# A nanobody on the aromatic face of an MmcQ/YjbR protein

The surface this nanobody covers is a stretch of β-strands and neighboring loops, rich in aromatic side chains and dotted with basic ones. It belongs to an MmcQ/YjbR family DNA-binding protein from Streptosporangiaceae.

Target: MNEDEFTRHALSLPEVEQTTAYGPWGFALKVRGKSFAFIAMDGDVAHVKATREEQAAWAAEDPAAFEPSYSAGRFGWVLVRLPRADSGDVRELLTEAWRLTAPKRLLPKLSDADL

Starting nanobody: QVQLVESGGGSVQPGESLRLSCQASGRPFLFISVAWYRQAPGKQRELVARILDGGSTNYGDSAWGRFTISRDNTRNTVYLQMTSLNVEDTAVYYCNGLFFDEETENDFENYWGRGTQVTVSS

Backbone model:
């Protein structure tokens, strides 16, 4: 997975916006003003929101690609090493991050978009 | 609310050193990453140094080899140690921080400090 593929998938989800409001740190992917993913400035590392249970599962299955984020990891955020991560896994992680973050009324739009 | 306060600026002669501090205070949050920028009159703001929450550092071209960024997580403070200062280092130095809101657990916030003046003159 690379930065372009990551960003393209996230932007394909309902009402996702990319922002650069974080100055030198990179950019966020938001739905209705809330972040569910963040790409670091160098583009090789991303941070994706998950539950603590999902975070642990990802880190156990592929520790070379997934680990708890350094600071936000205690809240379930996953650090993703994009060059090492399977594209299908990252797309799944992103879709679940969006699902965790989006207002409930948007969830039906995801079912239509994923086909 | 969260505030970033820079300190340690002042007037020095060429070849001298200064240590800048950037301290975060306010409501509870995680202090994620910090960068130092500078802006001289008539120039664009430029990166001096940054430190990420994993400990990785990056330096701008003008700072490389002379400045060191470091972090004290127990005090929510980041330092910029500047050595071998010259007149071209005269600028306002700004701290920029990335923070995570502990209460919402999904909001990242970005704050600028007001800056501290560094003047290098003979």
């Amino acid at each position: 997975m690379n930065e372009d593929e990551f960003t393209r998938h996230a932007l394909s989800l309902p009402e996702v916006e990319q922002t650069t409001a974080y100055g030198p740190w990179g950019f966020a992917l938001k739905v209705r003003g809330k972040s569910f993913a963040f790409i670091a400035m160098d583009g090789d590392v991303a941070h994706v929101k998950a539950t603590r249970e999902e975070q642990a599962a990802w880190a156990a299955e592929d520790p070379a690609a997934f680990e708890p984020s350094y600071s936000a990891g205690r809240f379930g955020w996953v650090l993703v090493r994009l060059p090492r991560a399977d594209s299908g896994d990252v797309r799944e992680l992103l879709t679940e991050a969006w699902r965790l973050t989006a207002p409930k009324r948007l969830l039906p739009k995801l079912s239509d978009a994923d086909l | 609310q969260v505030q970033l306060v820079e300190s340690g600026g002042g007037s020095v002669q060429p070849g001298e050193s200064l240590r800048l501090s950037c301290q975060a205070s306010g409501r509870p949050f995680l202090f994620i990453s910090v960068a130092w920028y500078r802006q001289a009159p008539g120039k664009q703001r430029e990166l001096v140094a940054r430190i990420l929450d994993g400990g990785s550092t990056n330096y701008g071209d003008s700072a490389w080899g002379r400045f060191t960024i470091s972090r004290d997580n127990t005090r929510n403070t980041v330092y910029l140690q500047m050595t071998s200062l010259n007149v071209e280092d005269t600028a306002v130095y700004y701290c920029n921080g990335l923070f995570f809101d502990e209460e919402t657990e999904n909001d990242f916030e970005n704050y600028w400090g007001r800056g501290t003046q560094v003047t290098v003159s003979s």

All structures and binding changes here come from computer prediction, not measurement. Mutations are always in the nanobody, which is numbered sequentially, and each mutant is built on and compared with the running best.

## CDR1 and the end of CDR3

Phe31 has no steady contact with the target. Does Phe31 to Ile help or hurt?

Prediction: it helps greatly and becomes the running best. Ile31 only grazes target Ser71, while nanobody Asp53 shifts its packing from Ser71 to target Tyr70. The benefit may come indirectly, from how the loops settle.

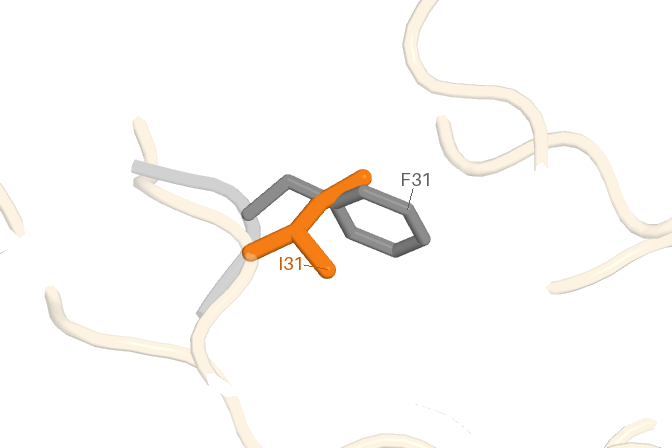
Phe31 to Ile, with no target residue near enough to draw; close-ups show old side chains in gray, new in orange and the target in blue. Here and below, any dashes link polar atoms that lie close in one sampled model; the description keeps to bonds found in a majority of the models.

Ile32 grazes target Ser71, Val34 grazes Trp25, Glu109 brushes Tyr22, and Asn110 touches Tyr22 and hydrogen-bonds to Gly23's backbone. Are Ile32 to Met, Val34 to Ala, Glu109 to Ala and Asn110 to Glu together a gain, a loss or neutral?

Prediction: a gain, and all four carry forward. Met32 reaches target His47, Glu110 rests against Tyr22 and Gly23, and Ile31's backbone now bonds to Ser71. No single mutation can take the credit.

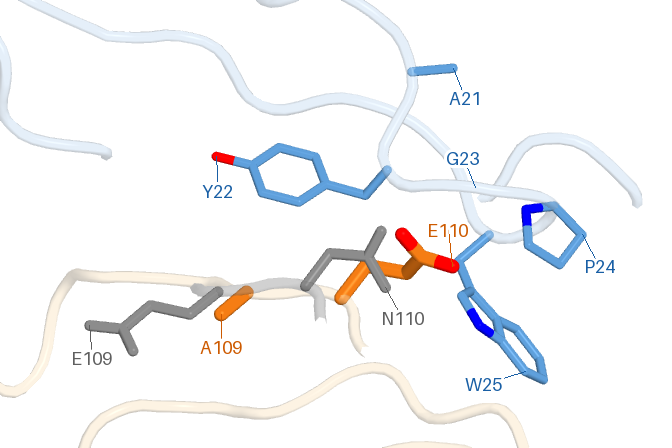
Asn110 to Glu and Glu109 to Ala beside target Tyr22, Gly23 and Trp25.

Phe108 nestles among target Tyr22, Ser35, Phe38 and Trp77. What's the likely effect of Phe108 to Gly?

Prediction: a large loss, with no reliable binding pose. Removing the ring probably empties a hydrophobic pocket.

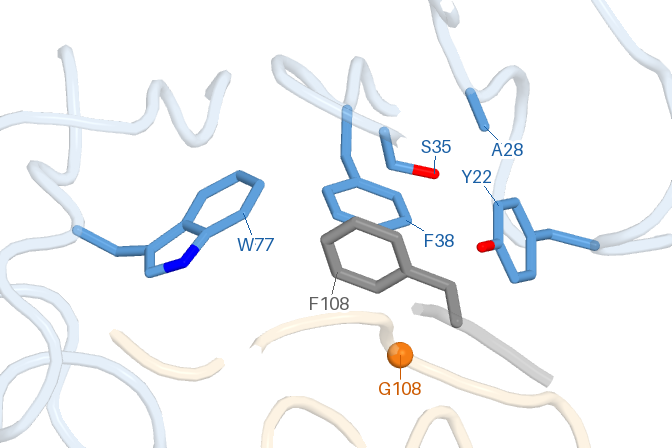
Phe108 to Gly among target Tyr22, Phe38 and Trp77.

Leu30 touches target Ser71, Ser33 lies against Trp25, Gly97 grazes it, and Phe108 sits among the aromatics. Do Leu30 to Gly, Ser33 to Thr, Gly97 to Phe and Phe108 to Leu help or hurt?

Prediction: they hurt badly, and the docking becomes uncertain. Leucine may replace the ring poorly, but the other mutations could also be responsible.

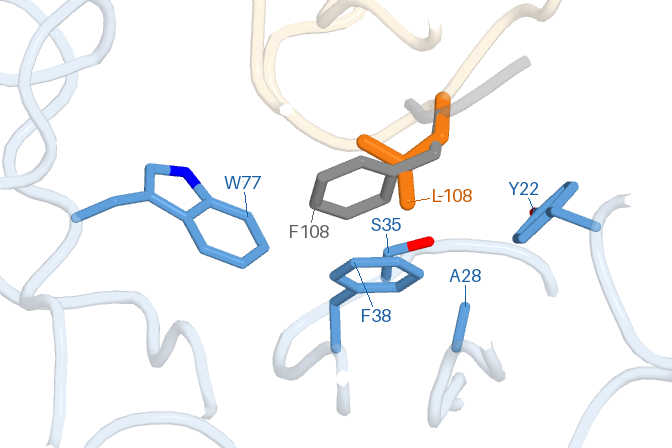
Phe108 to Leu near target Tyr22, Phe38 and Trp77.

## Around target Trp25 and Ser71

Ala34 skims target Trp25, while Asp53 touches His47 and hydrogen-bonds to Tyr70 and Ser71. Gain, loss or neutral for Ala34 to His with Asp53 to Tyr?

Prediction: a large loss. The pose shifts, His34 finds no steady partner, and Tyr53 moves against target Ala40, Val45 and His47. Losing aspartate's hydrogen bonds and crowding position 34 are both plausible causes.

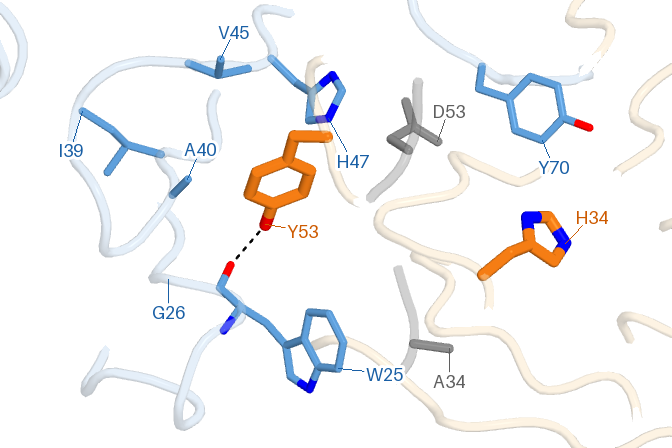
Asp53 to Tyr and Ala34 to His near target Trp25, His47 and Tyr70.

Gly97 grazes target Trp25; Leu98 touches Tyr22, Trp25 and Phe38; Phe100 meets Ala72, Phe75 and Trp77; Phe108 occupies its pocket. What should we expect from Gly97 to Ala, Leu98 to Asn, Phe100 to Asn and Phe108 to Ile?

Prediction: a large loss, without a dependable pose. Polar amides probably suit this greasy surface poorly, though the mutations cannot be separated.

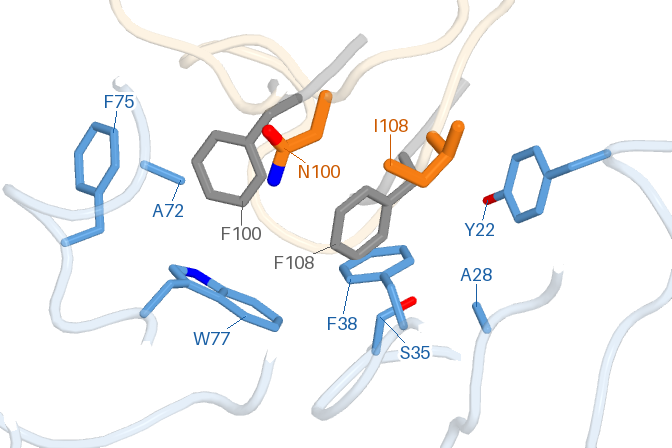
Phe108 to Ile and Phe100 to Asn by target Tyr22, Phe75 and Trp77.

Ile31's backbone bonds to target Ser71, and Leu52 brushes Trp25. Do Ile31 to Ser and Leu52 to Phe help or hurt?

Prediction: they hurt badly. The backbone bond survives and Phe52 presses against Trp25, although Glu110 leaves target Gly23. These contacts hardly explain the drop.

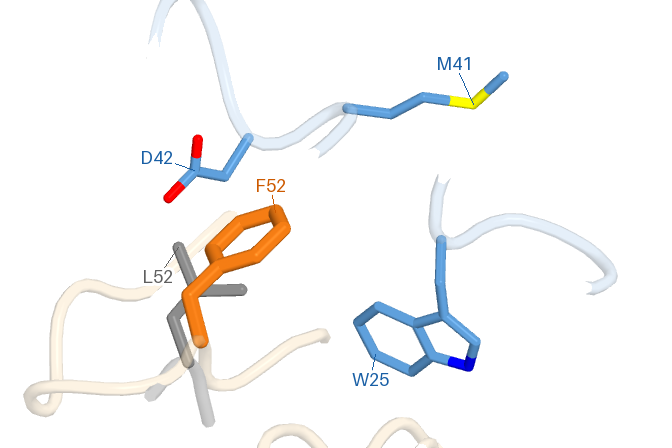
Leu52 to Phe beside target Trp25 and Met41.

Arg50 leans on target Trp25, and Ala109 grazes Tyr22. Is Arg50 to Ser with Ala109 to Leu a gain, a loss or neutral?

Prediction: neutral, so neither is kept. Both new residues make only glancing contact, suggesting that these positions contribute little.

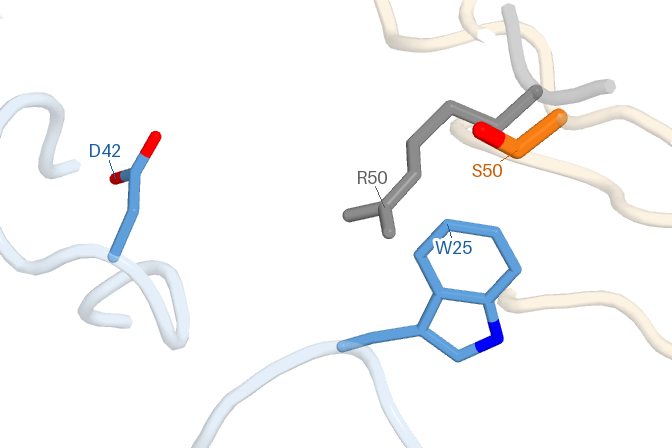
Arg50 to Ser near target Trp25 and Asp42.

## CDR3 and the aromatic patch

Phe100 lies across target Ala72, Phe75 and Trp77. What's the likely effect of Phe100 to Ile?

Prediction: no real change, and phenylalanine stays. Isoleucine keeps the same partners, so hydrophobic bulk seems sufficient here.

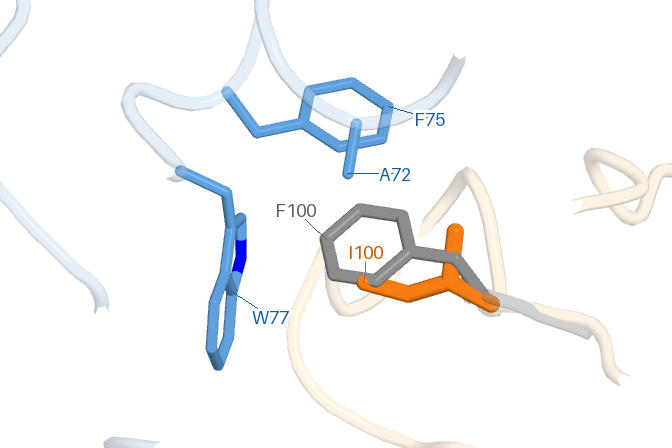
Phe100 to Ile against target Ala72, Phe75 and Trp77.

Leu98 and Phe108 share target Tyr22 and Phe38, and also reach Trp25 and Trp77 respectively. Do Leu98 to Gln and Phe108 to His help or hurt?

Prediction: they hurt badly. In a different pose, Gln98 retains only Trp25 and His108 only Tyr22. The patch appears to prefer nonpolar partners.

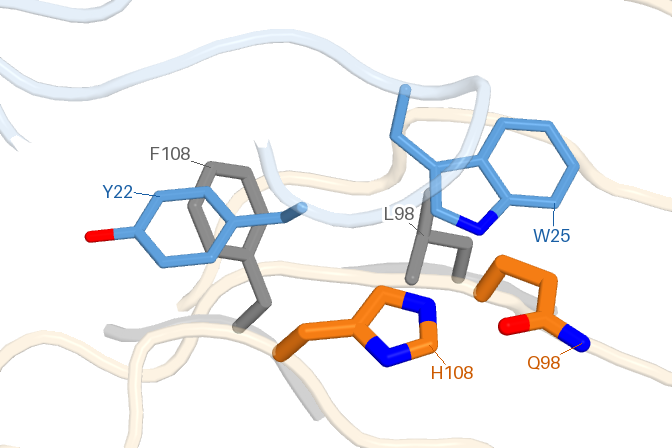
Phe108 to His and Leu98 to Gln near target Tyr22 and Trp25, with the old binder laid onto the new pose.

## Polar contacts and their neighbors

Ile31 and Asp53 bond to target Ser71, Gly54 skims Tyr70, and Asn106's backbone bonds to Ser35. Gain, loss or neutral for Ile31 to Ser, Asp53 to Val, Gly54 to Leu and Asn106 to Phe?

Prediction: a large loss, with no convincing docking. Valine's side chain cannot hydrogen-bond, which is one possible cause among several.

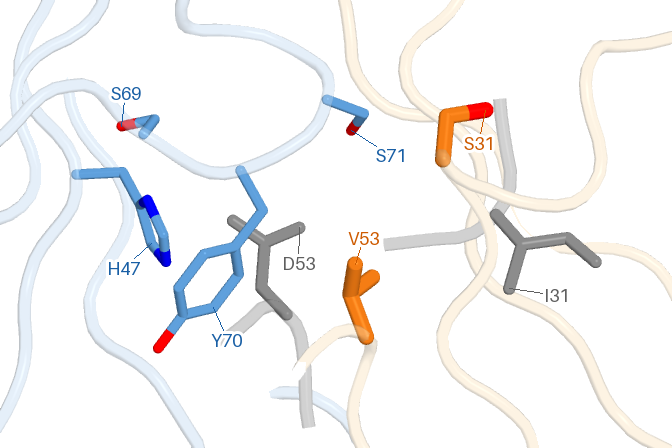
Asp53 to Val and Ile31 to Ser near target His47, Tyr70 and Ser71.

Asn96 hydrogen-bonds to target Trp25. What's the likely effect of Asn96 to Met?

Prediction: a large loss. Met96 touches target Pro24 and Trp25, but the hydrogen bond disappears and Glu110 loses Gly23. Extra packing apparently cannot replace a well-placed polar group.

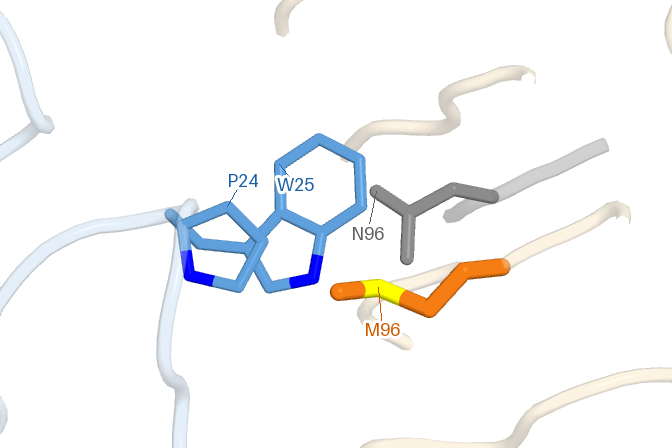
Asn96 to Met beside target Pro24 and Trp25.

Ala34 makes only light contact with target Trp25. Does Ala34 to Leu help or hurt?

Prediction: it hurts badly. Leu34 has no steady contact, the pose shifts, and Asp53 and Asn96 lose their hydrogen bonds to target Ser71 and Trp25. Leucine may crowd the nanobody's own fold.

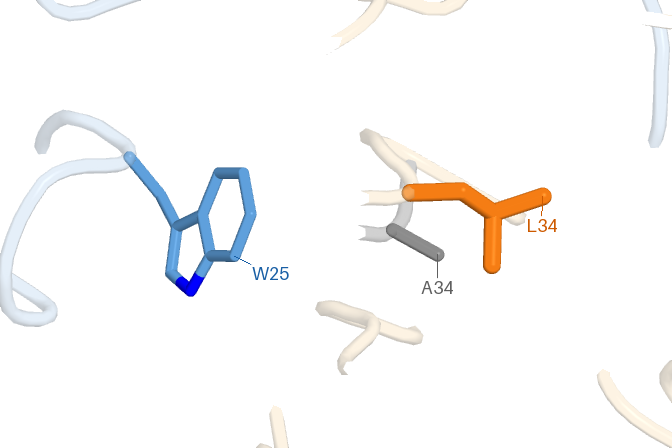
Ala34 to Leu near target Trp25.

Leu30 rests on target Ser71, and Ser33 on Trp25. Are Leu30 to Ser and Ser33 to Asn a gain, a loss or neutral?

Prediction: a gain, giving a new running best. Ser30 only brushes Ser71, and Asn33 stays against Trp25. The contacts offer no clear explanation.

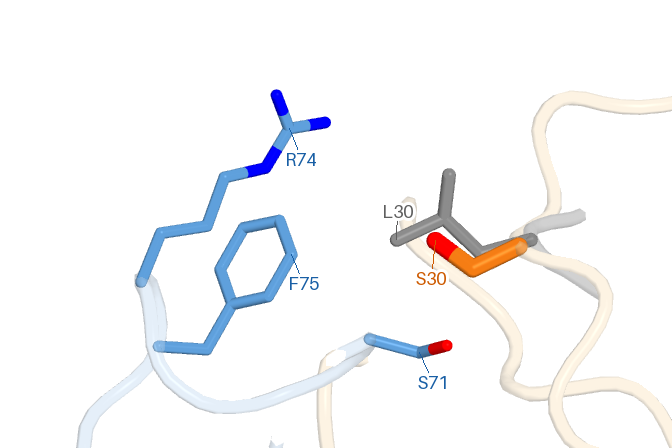
Leu30 to Ser near target Ser71, Arg74 and Phe75.

Ala34 skims target Trp25, and Asp53 bonds to Tyr70 and Ser71. What should we expect from Ala34 to Leu with Asp53 to Thr?

Prediction: a large loss, leaving the pose unresolved. Leu34 was damaging alone, so this says little about threonine.

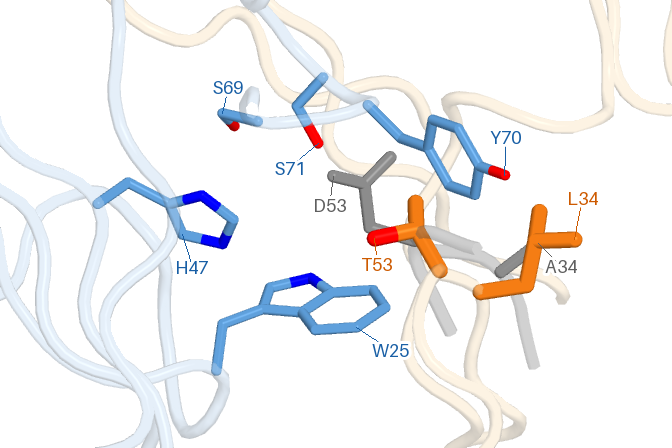
Asp53 to Thr and Ala34 to Leu near target Trp25, Tyr70 and Ser71.

Asn96 bonds to target Trp25, and Asn106 pairs backbones with Ser35. Do Asn96 to Thr and Asn106 to Leu help or hurt?

Prediction: they hurt badly. Thr96 merely grazes Trp25, Leu106 has no steady partner, and Glu105 loses its backbone bond to target Trp77. These hydrogen bonds probably help position CDR3.

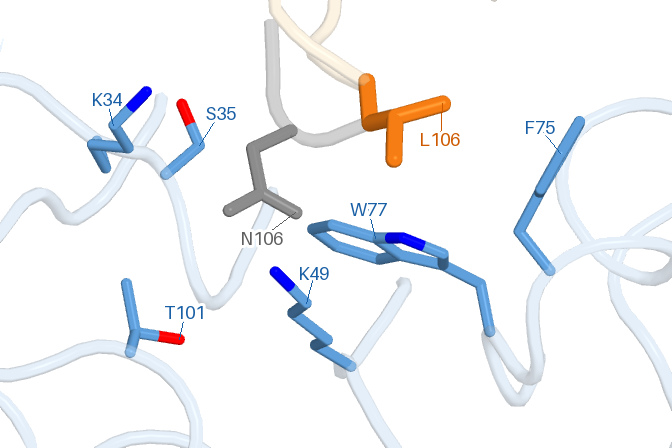
Asn106 to Leu near target Lys34, Ser35 and Trp77.

Ser30 brushes target Ser71, Asp53 bonds to it, Phe108 fills its pocket, and Ala109 grazes Tyr22. Gain, loss or neutral for Ser30 to Tyr, Asp53 to Trp, Phe108 to Val and Ala109 to Pro?

Prediction: a large loss, with no trustworthy pose. Disturbing the polar anchor and the pocket together may be too much.

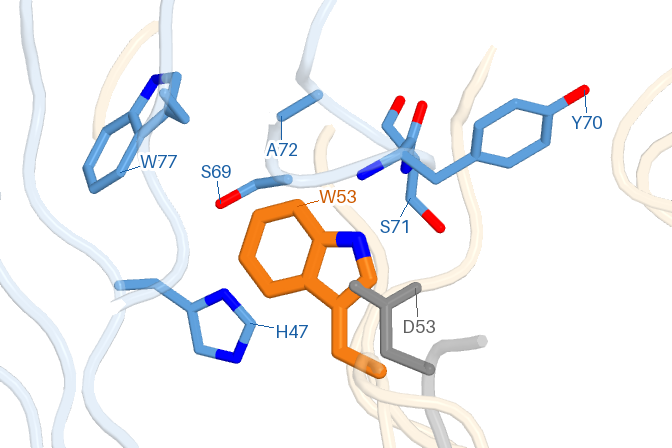
Asp53 to Trp near target His47, Tyr70 and Ser71.

## What this target wants

The best design carries Ser30, Ile31, Met32, Asn33, Ala34, Ala109 and Glu110. It has a confidently modelled interface and is predicted to bind far better than the start.

Final nanobody: QVQLVESGGGSVQPGESLRLSCQASGRPFSIMNAAWYRQAPGKQRELVARILDGGSTNYGDSAWGRFTISRDNTRNTVYLQMTSLNVEDTAVYYCNGLFFDEETENDFAEYWGRGTQVTVSS

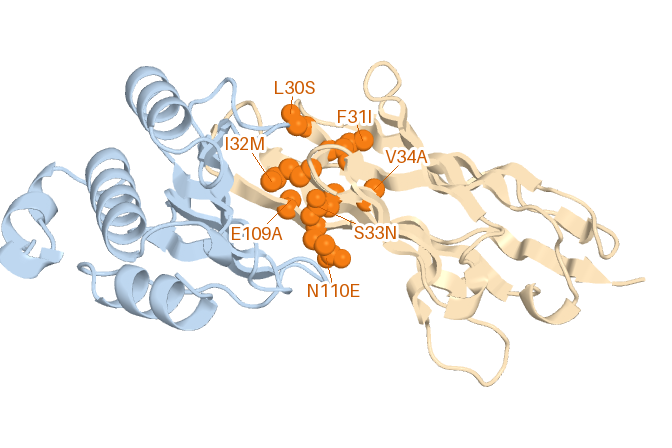
The final complex, target in pale blue and nanobody in pale orange, with changed side chains as orange spheres.

The predictions favor a hydrophobic CDR3 over target Tyr22, Trp25, Phe38, Phe75 and Trp77: phenylalanine at 108, phenylalanine or isoleucine at 100, and probably leucine at 98. Around that core they favor hydrogen bonds, from Asn96 to target Trp25, Asp53 to Tyr70 and Ser71, and Asn106's backbone to Ser35. Positions 53, 98 and 106 were only changed in combination, so their case is less certain. Modelled salt bridges from Glu102 to target Arg74 and Asp107 to Lys30 went untested.

Isoleucine is favored over phenylalanine at 31, while 50 and 109 look tolerant. The predictions argue against enlarging Ala34 to leucine or histidine, giving up the Phe108 ring, or trading polar anchors for hydrophobic bulk.